# Shaping a minibinder against toxin CcdB

The target is toxin CcdB from Hyphomicrobium: MRQFDVFAKPSEASRDFAPFVIVLQSDLTMTKTTVVVAPLVLPDRLPEPSRLFPRMHVGETPLVLSTSELAGIGRKQLRQHVTNLSGSRDAIIAALDLLFTGI

The starting minibinder is: MSEQIEALLEIMEALLEKARNTDSKHEKFSYIQQTEYYLAKLLDEFLGVPEYQDFKPRLKEVHRQLSEIAHEFYFGN

Predicted structure:
Amino acid sequence: MRQFDVFAKPSEASRDFAPFVIVLQSDLTMTKTTVVVAPLVLPDRLPEPSRLFPRMHVGETPLVLSTSELAGIGRKQLRQHVTNLSGSRDAIIAALDLLFTGI
Amino acid sequence: MSEQIEALLEIMEALLEKARNTDSKHEKFSYIQQTEYYLAKLLDEFLGVPEYQDFKPRLKEVHRQLSEIAHEFYFGN
């Protein structure tokens, strides 16, 4: 498991609206028990890219990082690896900086 | 500028009330994303404006409420 790995969201709640989670925790700080993730959600009402909620793709599916919805979850819950979005690193880090310093 | 920030906050507060009061997952998702849209808009347009500092406590409370509702929706129960 590495930073920016995308998994199918383990909770079935709202999976139709948020099909994936992305690992945001850095590789150096990862533990064996828990990991910080955020949901990748359908862009229903976020029609344009924003600094706080960057847009990215899993395959051809457009998604939005719901940056403010960070969750610590058990690593065992992340079973279906889909891809890694390290190509979106700069946008993701900028969104996290805005979250922690702007609000 | 203060009127514009105030208006955005009022919109967000109303959307959060609607999100709390709906039994529809589709409506709740829509209200959450609309709130997120206005949050992002407020930050993009007003973060550097001096009057922003006067609204930070209220914005933090709106964000706290948004996070509570959205976290339950995406990761709850």
């Amino acid at each position: 498991m590495r930073q920016f790995d995308v998994f199918a969201k383990p909770s079935e709640a709202s999976r139709d609206f948020a099909p994936f989670v992305i690992v945001l925790q850095s590789d150096l700080t990862m533990t064996k028990t828990t990991v910080v993730v955020a949901p990748l959600v359908l862009p229903d009402r976020l029609p344009e890219p924003s600094r706080l909620f960057p847009r990215m793709h899993v395959g051809e599916t457009p998604l939005v990082l719901s940056t403010s919805e960070l969750a610590g979850i058990g690593r065992k819950q992340l079973r279906q690896h889909v891809t890694n979005l390290s190509g979106s690193r700069d946008a993701i880090i900028a969104a996290l900086d805005l979250l922690f310093t702007g609000i | 500028m203060s009127e514009q920030i105030e208006a955005l906050l009022e919109i967000m507060e109303a959307l959060l009330e609607k999100a709390r009061n709906t039994d529809s997952k589709h409506e709740k998702f829509s209200y959450i994303q609309q709130t997120e849209y206005y949050l992002a808009k407020l930050l993009d347009e007003f973060l550097g404006v001096p009057e922003y500092q006067d609204f930070k406590p209220r914005l933090k409370e709106v964000h706290r409420q948004l996070s509570e509702i959205a976290h339950e929706f995406y990761f709850g129960n």

All structures and effects on binding here are computed, not measured, and may be mistaken.

## The end of the third helix and the middle of the second

What happens with E36I+F75M, given that binder E36 meets target F53 and hydrogen-bonds to S66, while binder F75 rests on target V21, V37, P39 and A71? The pair is expected to hurt badly, and no reliable complex emerges. Losing the bond or the ring may outweigh any relief from removing a negative charge near target E69.

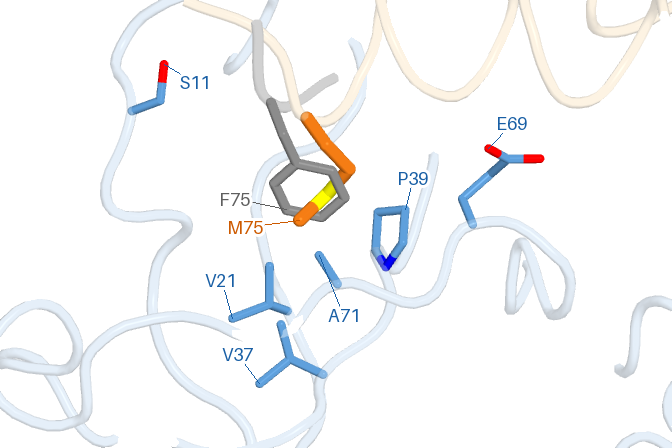
F75M beside target V21, V37, P39 and A71, with the old side chain gray, the new one orange and target residues blue. Dashes in these pictures mark polar contacts in a single prediction; the text follows the consensus of the predictions, so the two can differ.

How does Q34E+F73W+F75H fare, replacing that same ring along with binder Q34, against target R45, and binder F73, against target S14 and F17? Predicted binding is much weaker, with no dependable placement. Histidine may be too polar for the patch under position 75, though no substitution is isolated.

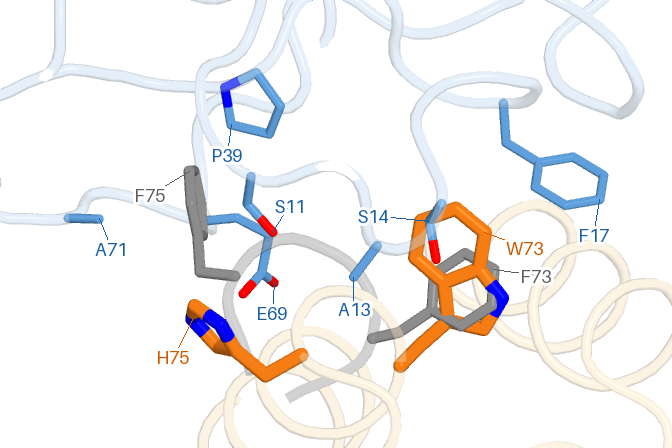
F75H and F73W laid onto the earlier pose, near target S14, F17, P39 and A71.

Binder D44 forms a salt bridge with target R51, and binder A70 touches target E69, so what follows from D44E+A70Y+F75K? This too is expected to hurt greatly, and the geometry is uncertain. Lysine's charge on a hydrophobic patch is a plausible cause. The starting design remains the incumbent.

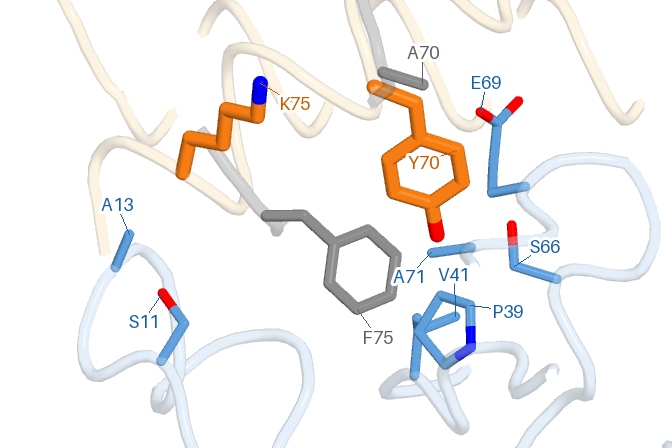
F75K and A70Y laid onto the earlier pose, near target P39, E69 and A71.

What of Y37R+S67R, where binder Y37 only grazes target R45 and L46, and binder S67 grazes target S68 and E69? The variant is predicted to bind more tightly and becomes the incumbent. Binder R37 makes a salt bridge with target D44, and binder R67 hydrogen-bonds to the target backbone at S68 and L70. Arginine's reach and charge probably turn glancing contacts into useful ones, although binder Q33 loses some backbone bonds.

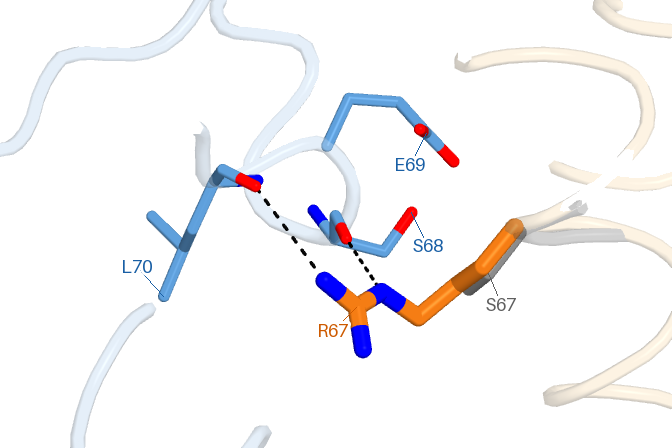
S67R beside target S68, E69 and L70.

With binder K60 lying on target I103, and binder F75 on target V21, P39 and A71, what does K60R+F75Y do? It is expected to help, and both substitutions are kept. Binder R60 adds a hydrogen bond to the backbone of target I103. Binder Y75 leaves target V21 but still covers P39 and A71, and bonds to the E69 backbone. Each combines packing with a new polar anchor, so either could explain the gain.

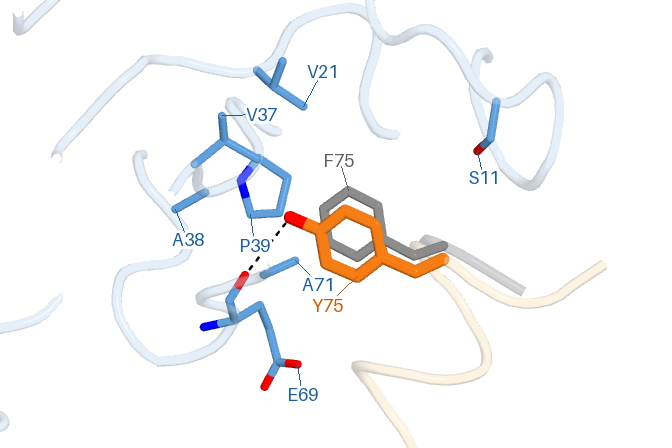
F75Y among target V21, P39, E69 and A71.

## Along the second helix

How does the binder take Q33E+A40I, when its Q33 lies on target P43 and bonds to the target's D44 backbone, and its A40 touches target F53? Much weaker binding is predicted, without a trustworthy structure, so the incumbent stays. Glutamate may be repelled by target D44, or isoleucine may crowd target F53.

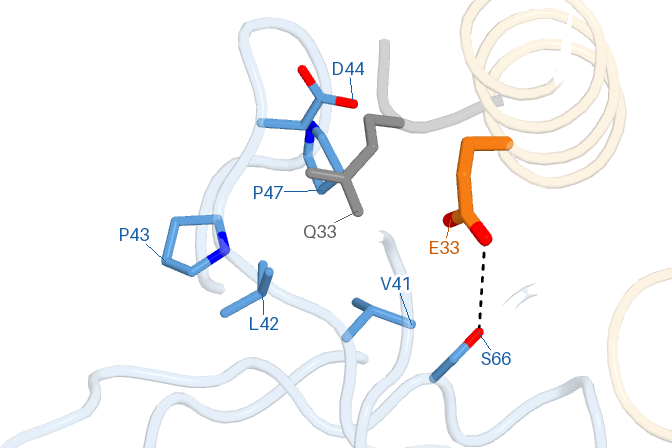
Q33E beside target L42, P43 and D44.

And A40G+L43M, changing that same alanine along with binder L43, which sits on target L98 and I103? This pair is expected to help and is carried forward. Binder G40 hardly meets the target, while M43 keeps those hydrophobic partners and adds target G102. Binder D44 gains contact with target S50 and the R51 backbone, though binder R37 loses its salt bridge. A smaller residue near a more flexible one may let the helix settle closer.

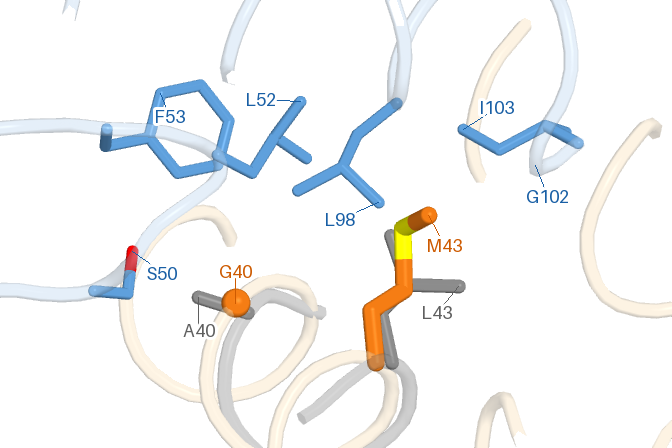
L43M and A40G near target F53, L98, G102 and I103.

What comes of S30M+Y75F, where binder S30 hydrogen-bonds to target D44 and binder Y75 to the target's E69 backbone? The variant is predicted to bind far more weakly and is dropped. Binder M30 only brushes target D44, and binder F75 returns to target V21 and V37. Both hydrogen bonds vanish, and the regained packing apparently cannot compensate.

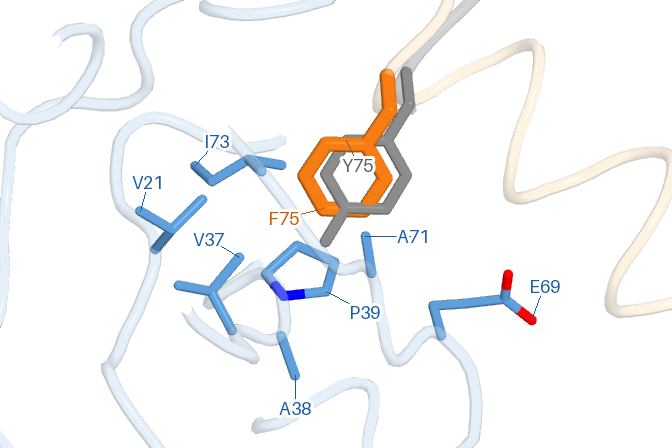
Y75F among target V21, V37, P39, E69 and A71.

Binder F29 leans on target F17 and V41, and binder K56 on target I103, so where does F29Y+K56I lead? It is expected to hurt severely, leaving the incumbent in place. Binder Y29 adds bonds to the target backbone at L42, P43 and D44, while binder I56 makes no lasting contact. These contacts do not readily explain so large a loss.

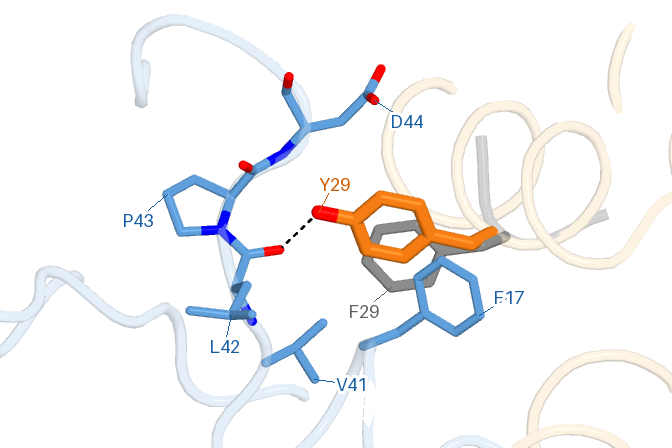
F29Y beside target F17, V41, L42, P43 and D44.

## Around target S68 and E69

What about F29N+E36Q+H63F, altering that same F29, binder E36 on target F53 and S66, and binder H63 on target S68 and I103? Tighter binding is predicted, making this the incumbent. Binder N29 keeps only target F17, binder Q36 adds a hydrogen bond to target S68, and binder F63 extends to target L99. Removing a charge near target E69 and covering more hydrophobic surface could both contribute, but the round cannot separate them.

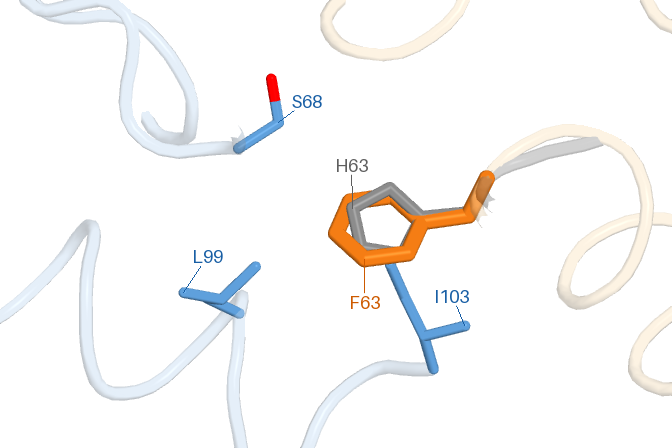
H63F beside target S68, L99 and I103.

How does K56M+R60Q+R67N compare, given that binder K56 now skims target G102 and I103, while the arginines bond to the target backbone at I103 and S68? It is predicted to bind more weakly and is set aside. Binder M56 and Q60 hold no stable contact, and N67 scarcely reaches target S68 and E69. The amides are probably too short to stand in for arginine.

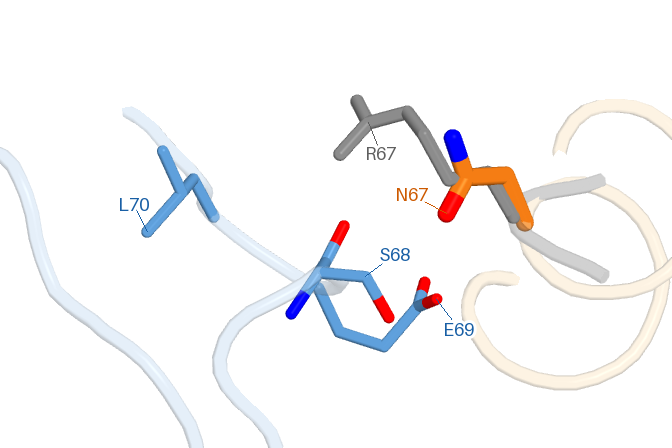
R67N beside target S68, E69 and L70.

With binder A70 against target E69, and binder F73 against target S14 and F17, what does A70R+F73W bring? The pair is expected to hurt and is not kept. Binder R70 gains a salt bridge with target E69, but binder W73 packs against target A13 instead of F17. Losing that aromatic contact, along with some packing elsewhere, may cost more than the new bonds repay.

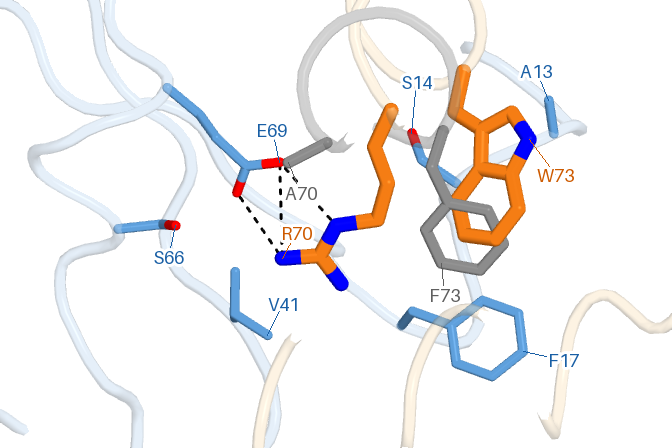
F73W and A70R near target A13, S14, F17 and E69, with the old binder laid onto the new pose.

## The aromatic cluster and the second helix

What follows from G40P+Y75W+G76N, where binder G40 skims target S50, L52 and F53, binder G76 skims target A13, and binder Y75 holds target P39, E69 and A71? Predicted binding falls steeply, no credible complex forms, and the incumbent stands. Proline may distort the helix, and tryptophan may not fit the tyrosine's site.

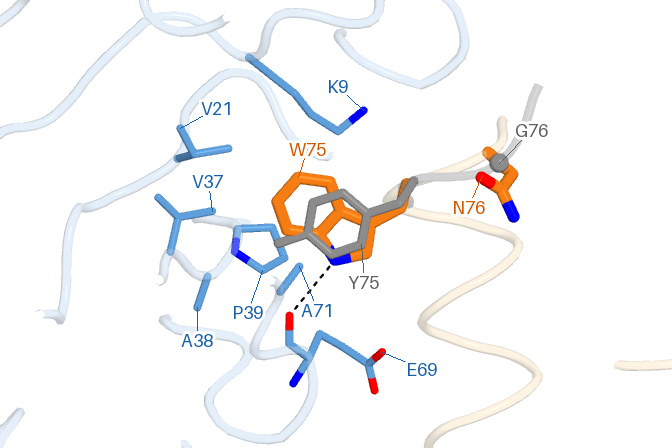
Y75W and G76N near target K9, P39, E69 and A71.

Binder H71 bonds through its backbone to target E69, and binder Y74 nestles against target A18, P39 and V41, so how does H71Y+Y74M fare? It is expected to hurt heavily and is discarded. With no reliable structure, the loss of the Y74 ring is only a suspect.

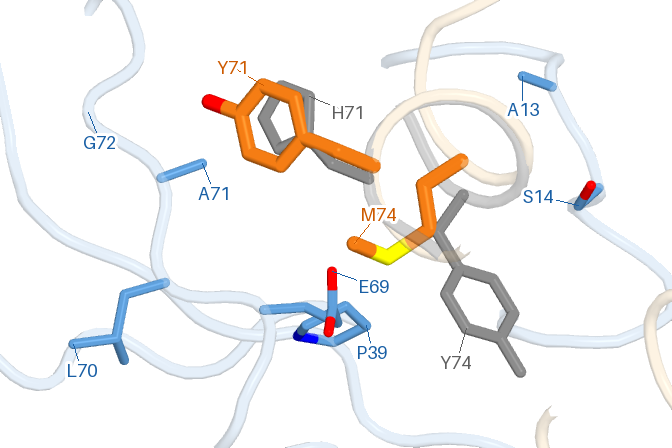
Y74M and H71Y laid onto the earlier pose, near target S14, P39, E69 and A71.

What does Q36L+D44Y do, replacing the binder's partners for target S66 and S68 and for target R51? Far weaker binding is predicted, again without a dependable placement, and neither substitution is kept. Leucine's side chain cannot hydrogen-bond and tyrosine cannot form the salt bridge, so either loss could be responsible.

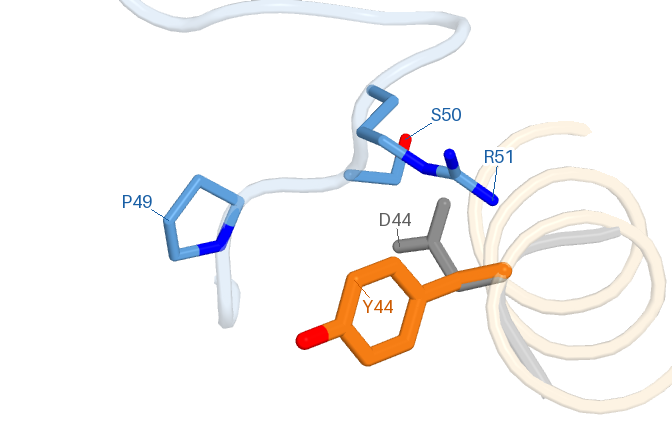
D44Y laid onto the earlier pose, beside target P49, S50 and R51.

Binder K25 and F73 both rest on target F17, so what is the effect of K25L+F73Y? The pair is expected to hurt greatly, and the incumbent holds. Binder L25 nearly loses target F17, binder Y73 keeps the old ring's contacts, and the grip on target S68 loosens. Such modest shifts leave the size of the drop unexplained.

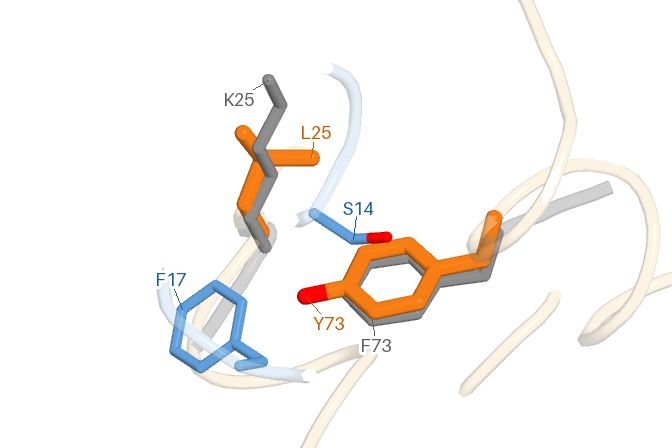
F73Y and K25L beside target S14 and F17.

What if G40A+R67S+Y75F restores starting residues where binder G40 grazes target F53, and binder R67 and Y75 bond to the target backbone at S68 and E69? The variant is predicted to bind much more weakly and is dropped. Binder A40 meets target F53 again, and binder S67 keeps a backbone bond, but binder F75 and D44 lose theirs. This fits the earlier hints that the hydroxyl and a close-set helix matter, without isolating either.

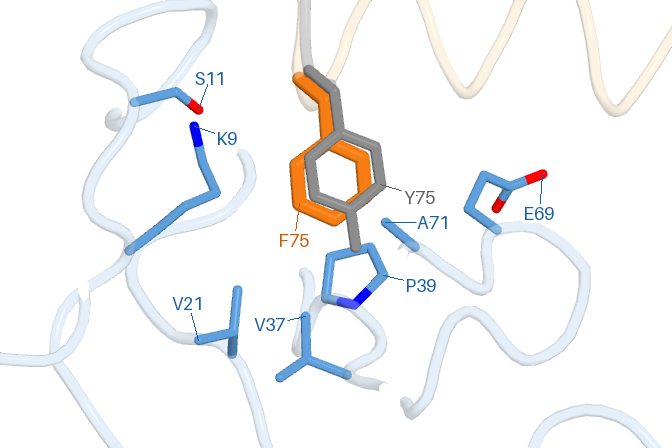
Y75F among target V21, V37, P39, E69 and A71.

## The whole interface

The best design carries F29N+E36Q+Y37R+A40G+L43M+K60R+H63F+S67R+F75Y and is predicted to bind far more tightly than the start, in a confidently modelled complex: MSEQIEALLEIMEALLEKARNTDSKHEKNSYIQQTQRYLGKLMDEFLGVPEYQDFKPRLREVFRQLREIAHEFYYGN

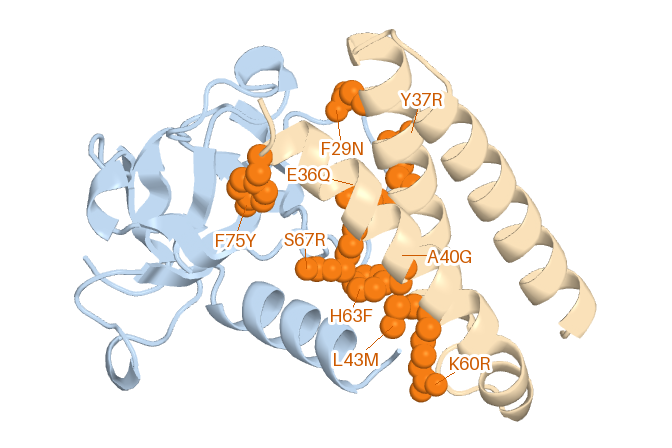
The final complex, with the target pale blue, the binder pale orange and side chains that differ from the start as orange spheres.

The predictions favor a binder with an aromatic cluster: F73 on target F17, Y74 on target P39 and V41, and Y75 bonding to the target's E69 backbone. They favor hydrophobic side chains at binder positions 43 and 63 against target L98, L99 and I103, and arginines at 60 and 67 long enough to reach the target backbone. On the binder's second helix, they prefer neutral glutamines at 33 and 36, glycine at 40, R37 opposite target D44, and D44 opposite target R51.

They disfavor variants that put a non-aromatic, charged or bulkier residue in the cluster, shorten the arginines, crowd position 40 or remove the second helix's hydrogen bonds. Because every round combines substitutions, each single-position preference remains an inference.